The target was a YciI family protein from Steroidobacter, possibly just one domain of it, and the binder was an antibody Fv. The site combined a largely nonpolar loop surface with a charged helical patch.

Target sequence: MHMHKIGRRVLFRLSFAGAAAFLMRPFAAHSAEQAPPKASLYLAMYRPGPAWIEGQPTASQPLREHGRYILQLHLQGKLRLAGGFPEDGGAAVFEAESDAIAQSIIAADPAVTTGLMECTLRRWNVQDWDAIARRVK

Starting Fv: VH: QVQLVQSGAEVKKPGASVKVSCKASGYTFTKYLMHWVRQAPGQGLEWMGYIYPKVGITEYNQKFKDRVTMTRDTSTSTVYMELSSLRSEDTAVYYCARLLDLESGFDYWGQGTLVTVSS VL: DVVMTQSPLSLPVTLGQPASISCRSSQSLEDLDGDAYLHWFQQRPGQSPRRLIYKVSKRASGVPDRFSGSGSGTDFTLKISRVEAEDVGVYYCSQLTQEPYTFGGGTKVEIK

The predicted pose of the binder on its target:
């Protein structure tokens, strides 16, 4: 799923997990055909932390090491989306094998270790809305 | 009222290191980035990088990343820039400059520190 | 890297006459909101740089109103409406839109 136009430096896609896709899956009847992925998707929501330079926008914050860290997640194939919000903060969607691994990934983020930003982390079920649309009239 | 006072001129030989200090006063030292900019004799200005004094985060111009180290001491409101493996082309006046923010730019500059690298 | 090109490199001016300095960037300096982080500095002989104009057109505190800045995108201009003896020095533009931050090569203003 691609591409918001509009000139953001990082493409930013969020899908709301649809109850329709969850409700349409037959319980247990298809378990043998579905290769169980070991990884889950996580939504990381970032906001200004105690070390944030007050009164300054995200572009003025010393976040280059954070940017490199997020790039490493991308190069490892773990990052799905990431980007900044217009005023401050941002979000990332990434995969991890467990809640503990996902928490370790966030705890090691330079934005978090330096206190520039704080992050809340939630596991979520991302649905394929193109597939849902093809199945529902 | 804002002042940035730098250490005195230095003469160094090629291969040596130099550490320049910049003492800030008249504002909350930890609230602004401190940048370093150099100017070779008769030349323009060249950005070297910055330090965020509150937490010690640094970012360096790629040109200098293997030779520059910036540090700070919050108890004395002082930043330091150390340049190693000096060459004759490193002869320059080195300035510290406070960044107010990106849209307001560098609002205060130190007086400059001449570093001369010669055999 | 964003290249900043100033012209002229040397600008001899008669006292009381206007001066105009051009600064051109290799790519747009505007952010998504249309703000350009383009600044002008003055360096008098033997002194450190002094902020003159910030964000294209805003005068820094204590800068006389004979100095003005204008421009957008990749083309920017500093004007001195009536050059005075104290205006002798080198003028630099700088961009803070993209790291590494870069400066123009300077324009030396002299009284002829």
């Amino acid at each position: 799923m691609h591409m918001h136009k509009i000139g953001r430096r990082v493409l930013f896609r969020l899908s709301f997990a649809g109850a329709a896709a969850f409700l349409m899956r037959p319980f247990a009847a298809h378990s043998a055909e579905q290769a169980p992925p070991k990884a889950s998707l996580y939504l990381a929501m970032y906001r200004p932390g105690p070390a944030w330079i007050e009164g300054q926008p995200t572009a003025s914050q010393p976040l280059r090491e954070h940017g490199r860290y997020i790039l490493q997640l991308h190069l490892q194939g773990k990052l799905r989306l990431a980007g900044g919000f217009p005023e401050d903060g941002g979000a990332a969607v990434f995969e991890a094998e467990s809640d503990a691994i996902a928490q370790s990934i966030i705890a090691a983020d330079p934005a978090v270790t330096t206190g520039l930003m704080e992050c809340t982390l939630r596991r979520w079920n991302v649905q394929d809305w193109d597939a849902i649309a093809r199945r529902v009239k | 009222q804002v002042q940035l006072v730098q250490s005195g001129a230095e003469v160094k030989k090629p291969g040596a290191s130099v550490k320049v200090s910049c003492k800030a006063s008249g504002y909350t030292f930890t609230k602004y980035l401190m940048h370093w900019v150099r100017q070779a004799p008769g030349q323009g200005l060249e950005w070297m990088g910055y330090i965020y004094p509150k937490v010690g985060i640094t970012e360096y111009n790629q040109k200098f990343k293997d030779r520059v180290t910036m540090t700070r001491d919050t108890s004395t409101s002082t930043v330091y820039m150390e340049l190693s493996s000096l060459r004759s082309e490193d002869t320059a006046v080195y300035y510290c400059a406070r960044l107010l923010d990106l849209e307001s730019g560098f609002d205060y500059w130190g007086q400059g520190t001449l570093v001369t690298v010669s055999s | 890297d964003v290249v900043m090109t100033q012209s002229p490199l040397s600008l001899p001016v008669t006292l009381g006459q206007p001066a105009s300095i051009s600064c051109r960037s290799s790519q747009s300096l505007e952010d998504l909101d249309g703000d350009a982080y383009l600044h002008w500095f003055q360096q008098r002989p033997g002194q450190s740089p002094r902020r003159l104009i910030y964000k294209v057109s805003k005068r820094a505190s204590g800068v006389p109103d004979r100095f003005s800045g204008s421009g957008s995108g990749t083309d920017f201009t500093l004007k001195i409406s009536r050059v005075e003896a104290e205006d002798v020095g080198v003028y630099y533009c700088s961009q803070l839109t993209q790291e590494p931050y870069t400066f123009g090569g300077g324009t030396k203003v002299e009284i002829k």

All structures and binding effects here were computed, not measured, and may be mistaken. H: and L: mark the heavy and light chains, numbered sequentially, and unprefixed residues belong to the target.

Initially, CDR-H1 and CDR-H2 covered Ala51, Ile53, Pro62, Thr114 and Leu116, CDR-H3 lay against Gln56, Ala59 and Ser60, and two binder glutamates faced Arg64 and Arg68. Each variant was compared with its parent, the best design up to then.

Once H:Y52V + H:E59W was in the sequence, predicted affinity was far lower. In the parent, H:Tyr52 hydrogen-bonded to the Ala51 backbone and packed against Ala51, Ile53, Pro62 and Leu116, while H:Glu59 formed a salt bridge with Arg68. Valine lacks the ring and hydroxyl, and tryptophan the charge. Either could have mattered, and no reliable pose emerged.

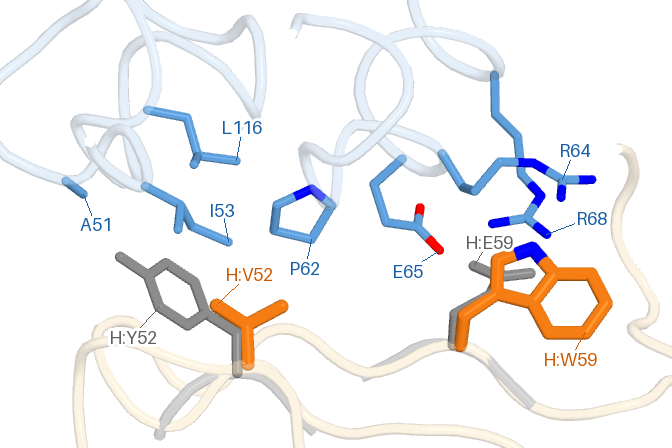
H:Y52V + H:E59W on the parent's pose near Ala51, Pro62 and Arg68, with old side chains gray, new ones orange and target residues blue. In every panel, a dashed line is a polar contact in that particular model; only those that persist from model to model count as bonds in the text.

The binder with H:L33R + H:L100D + H:D101N badly underperformed the parent in the prediction. H:Leu33 had rested on Ile53 and Pro62, while H:Leu100 (through its backbone) and H:Asp101 met Gln56. Arginine probably suited that nonpolar surface poorly, but without a trustworthy pose this remained a guess.

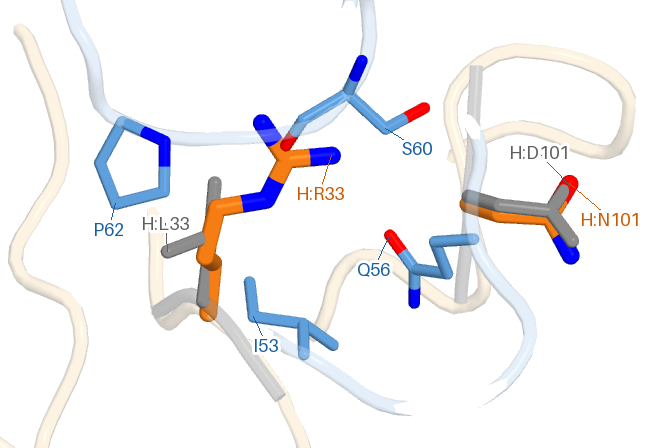
H:L33R + H:D101N on the parent's pose, with Ile53, Gln56 and Pro62.

Here's what H:Y52G + H:I57L + L:L32S did: it sharply lowered computed affinity. The complex could not be modelled confidently. Glycine removed the whole tyrosine side chain, and leucine altered the branching of H:Ile57, which had packed on Pro62, Thr114 and Leu116. L:Leu32 had no consistent contact, so the heavy chain seemed the likelier cause.

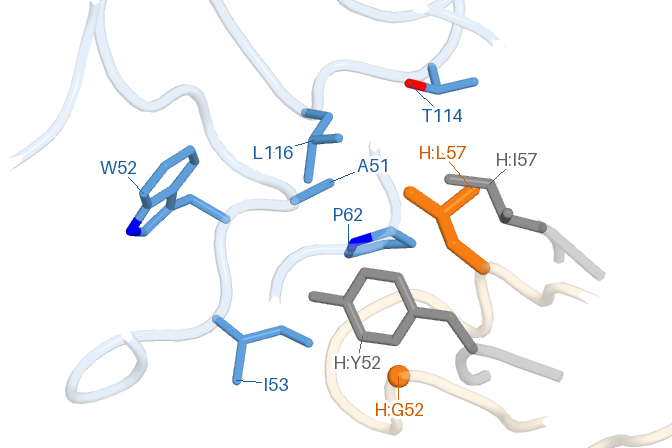
H:Y52G + H:I57L with Ala51, Pro62, Thr114 and Leu116.

H:Y52W + H:E59Q + H:L102Q was worth a look, because it severely impaired predicted binding. Tryptophan kept an aromatic ring but changed its size and hydrogen-bonding geometry. The glutamines removed the charge facing Arg68 and put a polar group where H:Leu102 had covered Ala59 and Ser60. No dependable pose helped separate these effects.

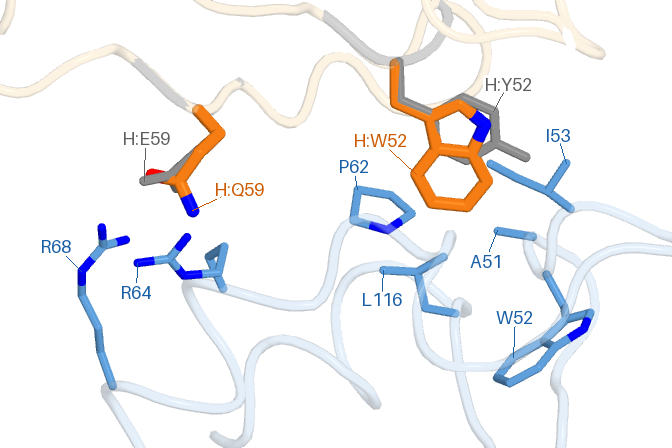
H:Y52W + H:E59Q on the parent's pose, with Ala51, Pro62 and Arg68.

Put simply, H:Y52D + H:I57F made the modelled binder stick much less tightly. Its placement was uncertain too. Both original residues had packed on Pro62 and Leu116, where aspartate would be costly to bury and phenylalanine might not fit.

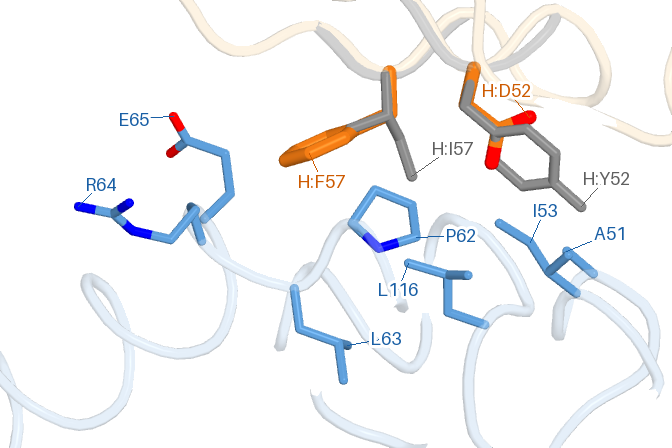
H:Y52D + H:I57F on the parent's pose, beside Pro62 and Leu116.

With H:V55L + L:L32V in place, predicted affinity was lower. H:Val55 had only grazed Ala51 and Thr114, whereas leucine packed on Ala51 and Leu116. However, H:Tyr52 lost Leu116, and H:Ile57 lost both Pro62 and Leu116, suggesting that the larger side chain crowded its neighbors. Neither light-chain residue held a steady contact.

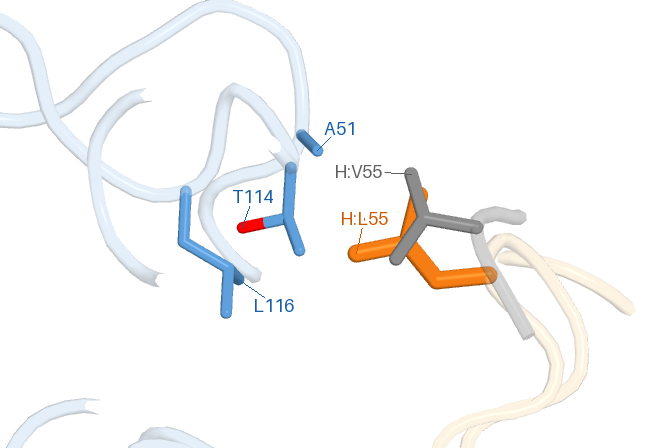
H:V55L with Ala51, Thr114 and Leu116.

The variant carrying H:L33F + H:Y52K was predicted to fall far short of the parent. It gave no credible pose. The original pair had shared Ile53 and Pro62, and a bulkier ring beside a flexible, charged lysine plausibly spoiled that fit.

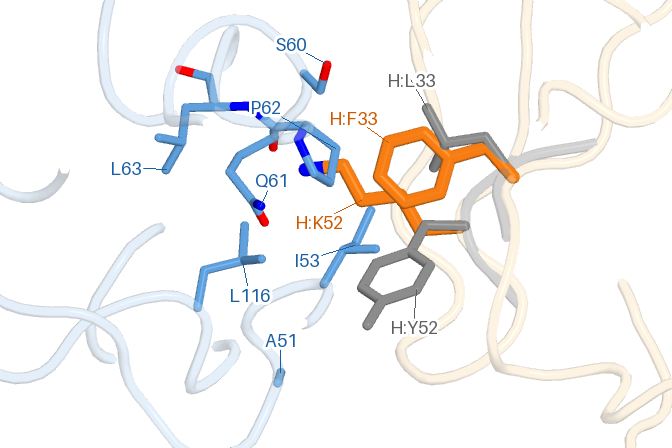
H:L33F + H:Y52K on the parent's pose, around Ile53 and Pro62.

As for H:Y52L + H:K54G, it greatly reduced computed affinity. The pose was again unresolved. Leucine stayed hydrophobic but could not replace the tyrosine's hydrogen bond, and glycine removed the side chain of H:Lys54, which had packed on Ala51 and hydrogen-bonded to the Pro50 backbone.

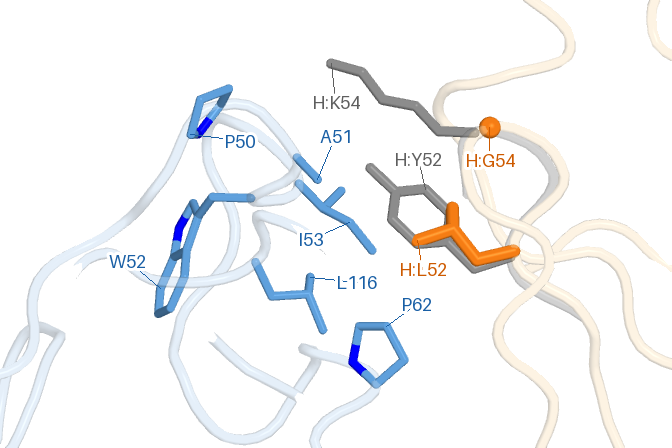
H:Y52L + H:K54G on the parent's pose, near Pro50, Ala51 and Ile53.

H:Y52A + H:I57Y deserved a look, because it drastically weakened modelled binding. No convincing pose appeared, so a tyrosine at H:57 evidently did not compensate for losing the one at H:52. Small, nonpolar, charged and aromatic replacements of H:Tyr52 had all fared badly, implicating it as an anchor, although it was never changed alone.

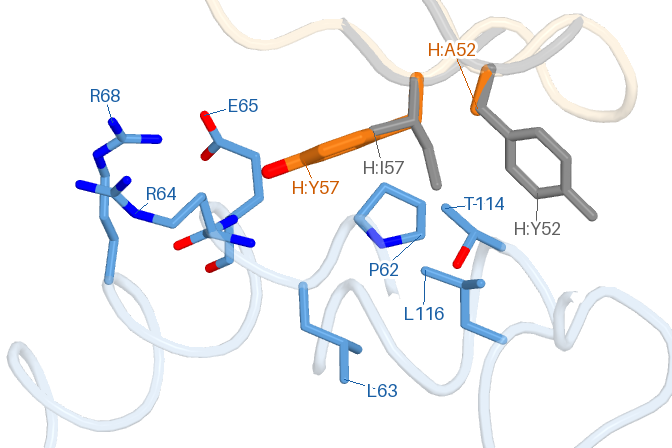
H:Y52A + H:I57Y on the parent's pose, with Pro62, Thr114 and Leu116.

In short, H:L100P + H:D101G made the binder stick more tightly in the prediction. Proline kept the backbone hydrogen bond to Gln56. Glycine gave up the aspartate's packing there and only brushed Gln56 and Ser60, but H:Leu102 gained a backbone hydrogen bond to Ser60. A rigid proline beside a permissive glycine may have helped CDR-H3 settle against the target. This variant became the parent.

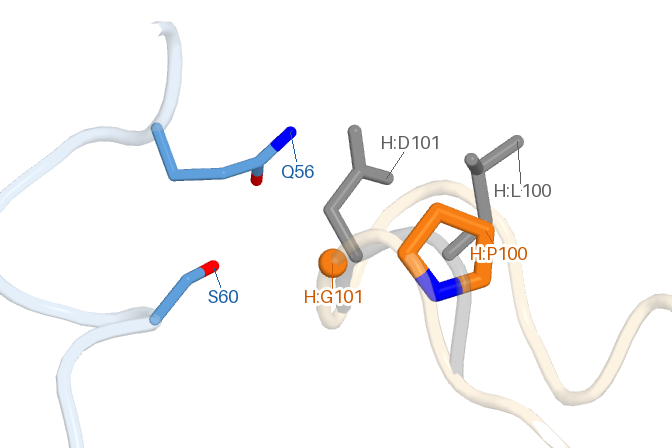
H:L100P + H:D101G beside Gln56 and Ser60, with the old binder laid onto the new pose.

Once H:K31P + H:P100E + L:T97I was introduced, expected affinity fell steeply. The pose shifted, although H:Glu100 kept the backbone bond to Gln56. H:Pro31 brushed Ile53 but lost the lysine's faint contact with Glu54, and L:Ile97 newly grazed Arg9 and Arg13. These small changes explained little, so altered loop shape was one possibility.

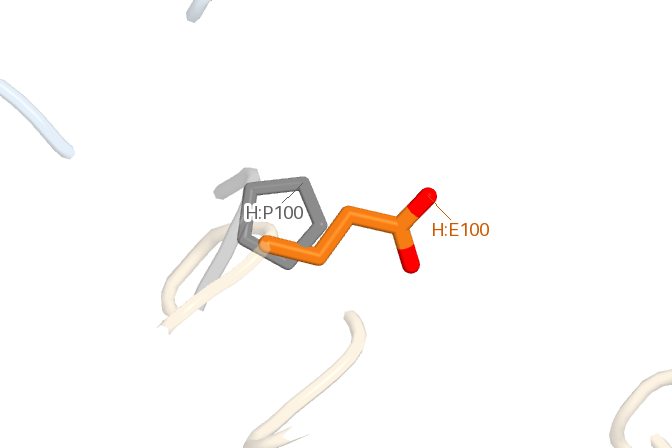
H:P100E, with no target residue close enough to be drawn.

The binder with H:K31N + H:S104E was predicted to outbind the parent. H:Ser104 had made no lasting contact, while the longer glutamate hydrogen-bonded to Gln56, a plausible source of the gain. H:Asn31 only skimmed Ile53, leaving Glu54 behind. The pose moved and H:Lys54 lost its bond to Pro50, which suggested that bond was dispensable. Both substitutions were carried forward.

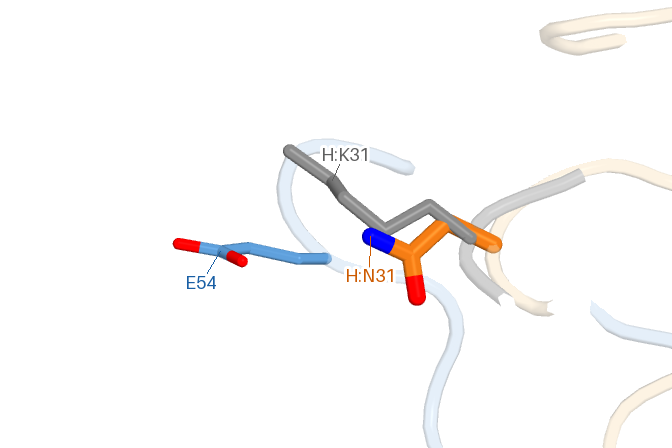
H:K31N with Glu54.

Here's what H:E59D + H:G101Q did: it cut predicted affinity heavily. In a shifted pose, the shorter aspartate paired with Arg64 instead of Arg68, and glutamine packed on Gln56 and Pro57 where glycine had hardly touched the target. The added packing may have cost CDR-H3 its preferred shape, or the reach to Arg68 may have mattered.

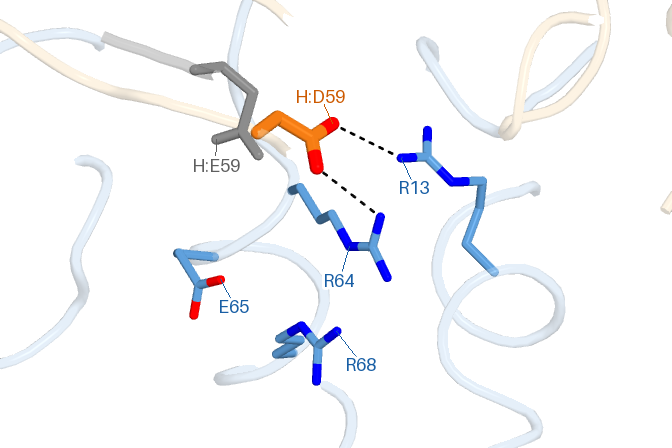
H:E59D with Arg64, Glu65 and Arg68.

L:E30L + L:L32Q + L:D33E merited a look, because it improved computed binding. L:Asp33 had scarcely reached Pro86, but glutamate, one methylene longer, packed against it as the pose adjusted. The other two CDR-L1 positions had no steady contact before or after, though indirect effects remained possible. All three substitutions passed into the new parent.

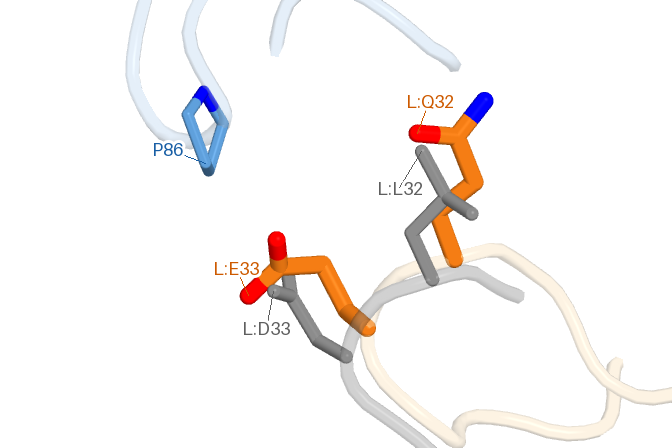
L:L32Q + L:D33E with Pro86.

Put simply, H:L102D + L:Q98S left the modelled binder sticking far less tightly. The pose shifted, and aspartate retained the backbone bond to Ser60 but lost the leucine's packing on Ala59 and Ser60. L:98 stayed out of steady contact, so replacing nonpolar cover with a charge was the likelier problem.

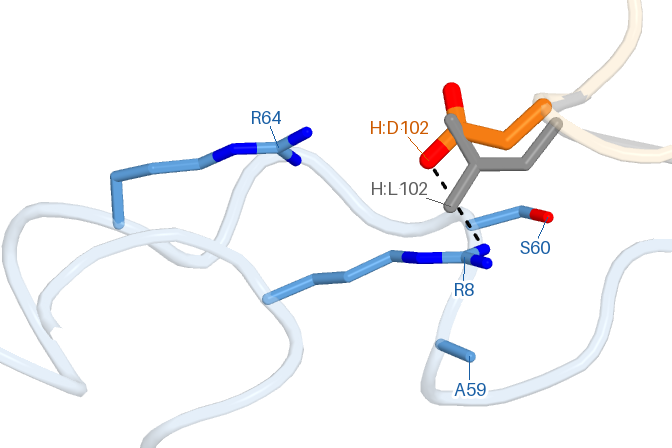
H:L102D near Ala59 and Ser60, with the old binder laid onto the new pose.

After H:K54R + H:P100K went in, predicted affinity was lower. Arginine still packed on Ala51, lysine kept the backbone bond to Gln56, and L:Thr97 even gained a backbone bond to Arg13 in a shifted pose. The contacts did not explain the decline, but both variants that replaced H:Pro100 had lost ground, consistent with a role in shaping the loop.

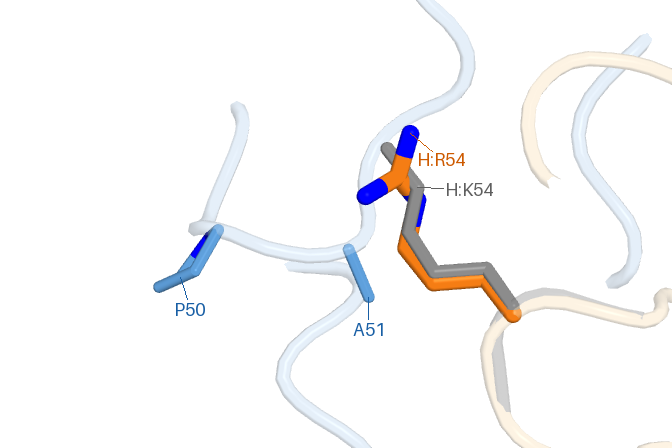
H:K54R near Pro50 and Ala51, with the old binder laid onto the new pose.

The binder with H:Y50W + L:E99K was computed to trail the parent by a wide margin. Tryptophan packed on Pro62 as tyrosine had, but lysine lost L:Glu99's packing and salt bridge with Arg64, which would be expected to repel it. H:Glu59 picked up a bridge to Arg64 and moved away from Glu65, and H:Val55 packed on Thr114, while H:Ile57 lost Thr114 and Leu116. Either charge reversal or crowding by the larger ring could have been responsible.

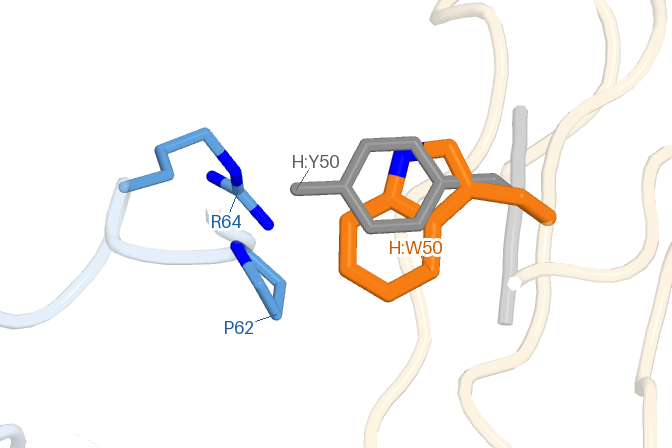
H:Y50W with Pro62 and Arg64.

The best design overall carried H:K31N + H:L100P + H:D101G + H:S104E + L:E30L + L:L32Q + L:D33E. It was predicted to bind far better than the start, with a confidently modelled interface.

Final Fv: VH: QVQLVQSGAEVKKPGASVKVSCKASGYTFTNYLMHWVRQAPGQGLEWMGYIYPKVGITEYNQKFKDRVTMTRDTSTSTVYMELSSLRSEDTAVYYCARLPGLEEGFDYWGQGTLVTVSS VL: DVVMTQSPLSLPVTLGQPASISCRSSQSLLDQEGDAYLHWFQQRPGQSPRRLIYKVSKRASGVPDRFSGSGSGTDFTLKISRVEAEDVGVYYCSQLTQEPYTFGGGTKVEIK

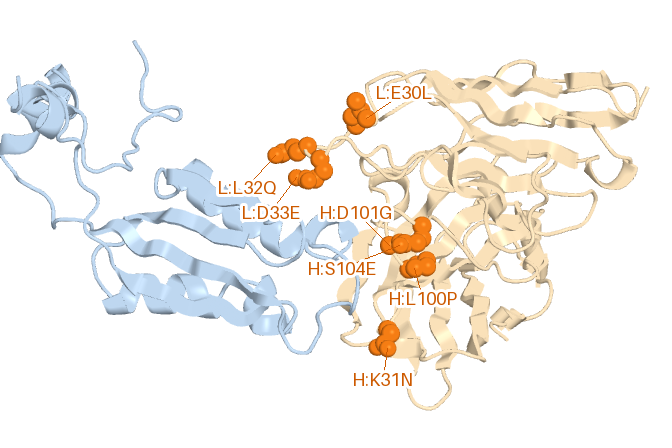
The final complex, with the target pale blue, the binder pale orange and side chains differing from the start as orange spheres.

Since substitutions always came in groups, the preferences at individual positions were inferences. The predictions favored a close-fitting nonpolar core around Pro62, made of H:Leu33, H:Tyr50, H:Tyr52 and H:Ile57, with H:Tyr52 also hydrogen-bonding to the Ala51 backbone. On the charged patch, they favored full-length glutamates, L:Glu99 for Arg64 and H:Glu59 for Arg68. In CDR-H3, they favored H:Pro100 and H:Gly101 for loop shape, hydrophobic H:Leu102 over Ala59 and Ser60, and H:Glu104 as a hydrogen-bond partner for Gln56. At the edge, they favored L:Glu33 reaching Pro86. They argued against replacing H:Tyr52, adding bulk in or beside the core, putting charges on nonpolar contacts, and shortening, neutralizing or reversing the acids facing the arginines.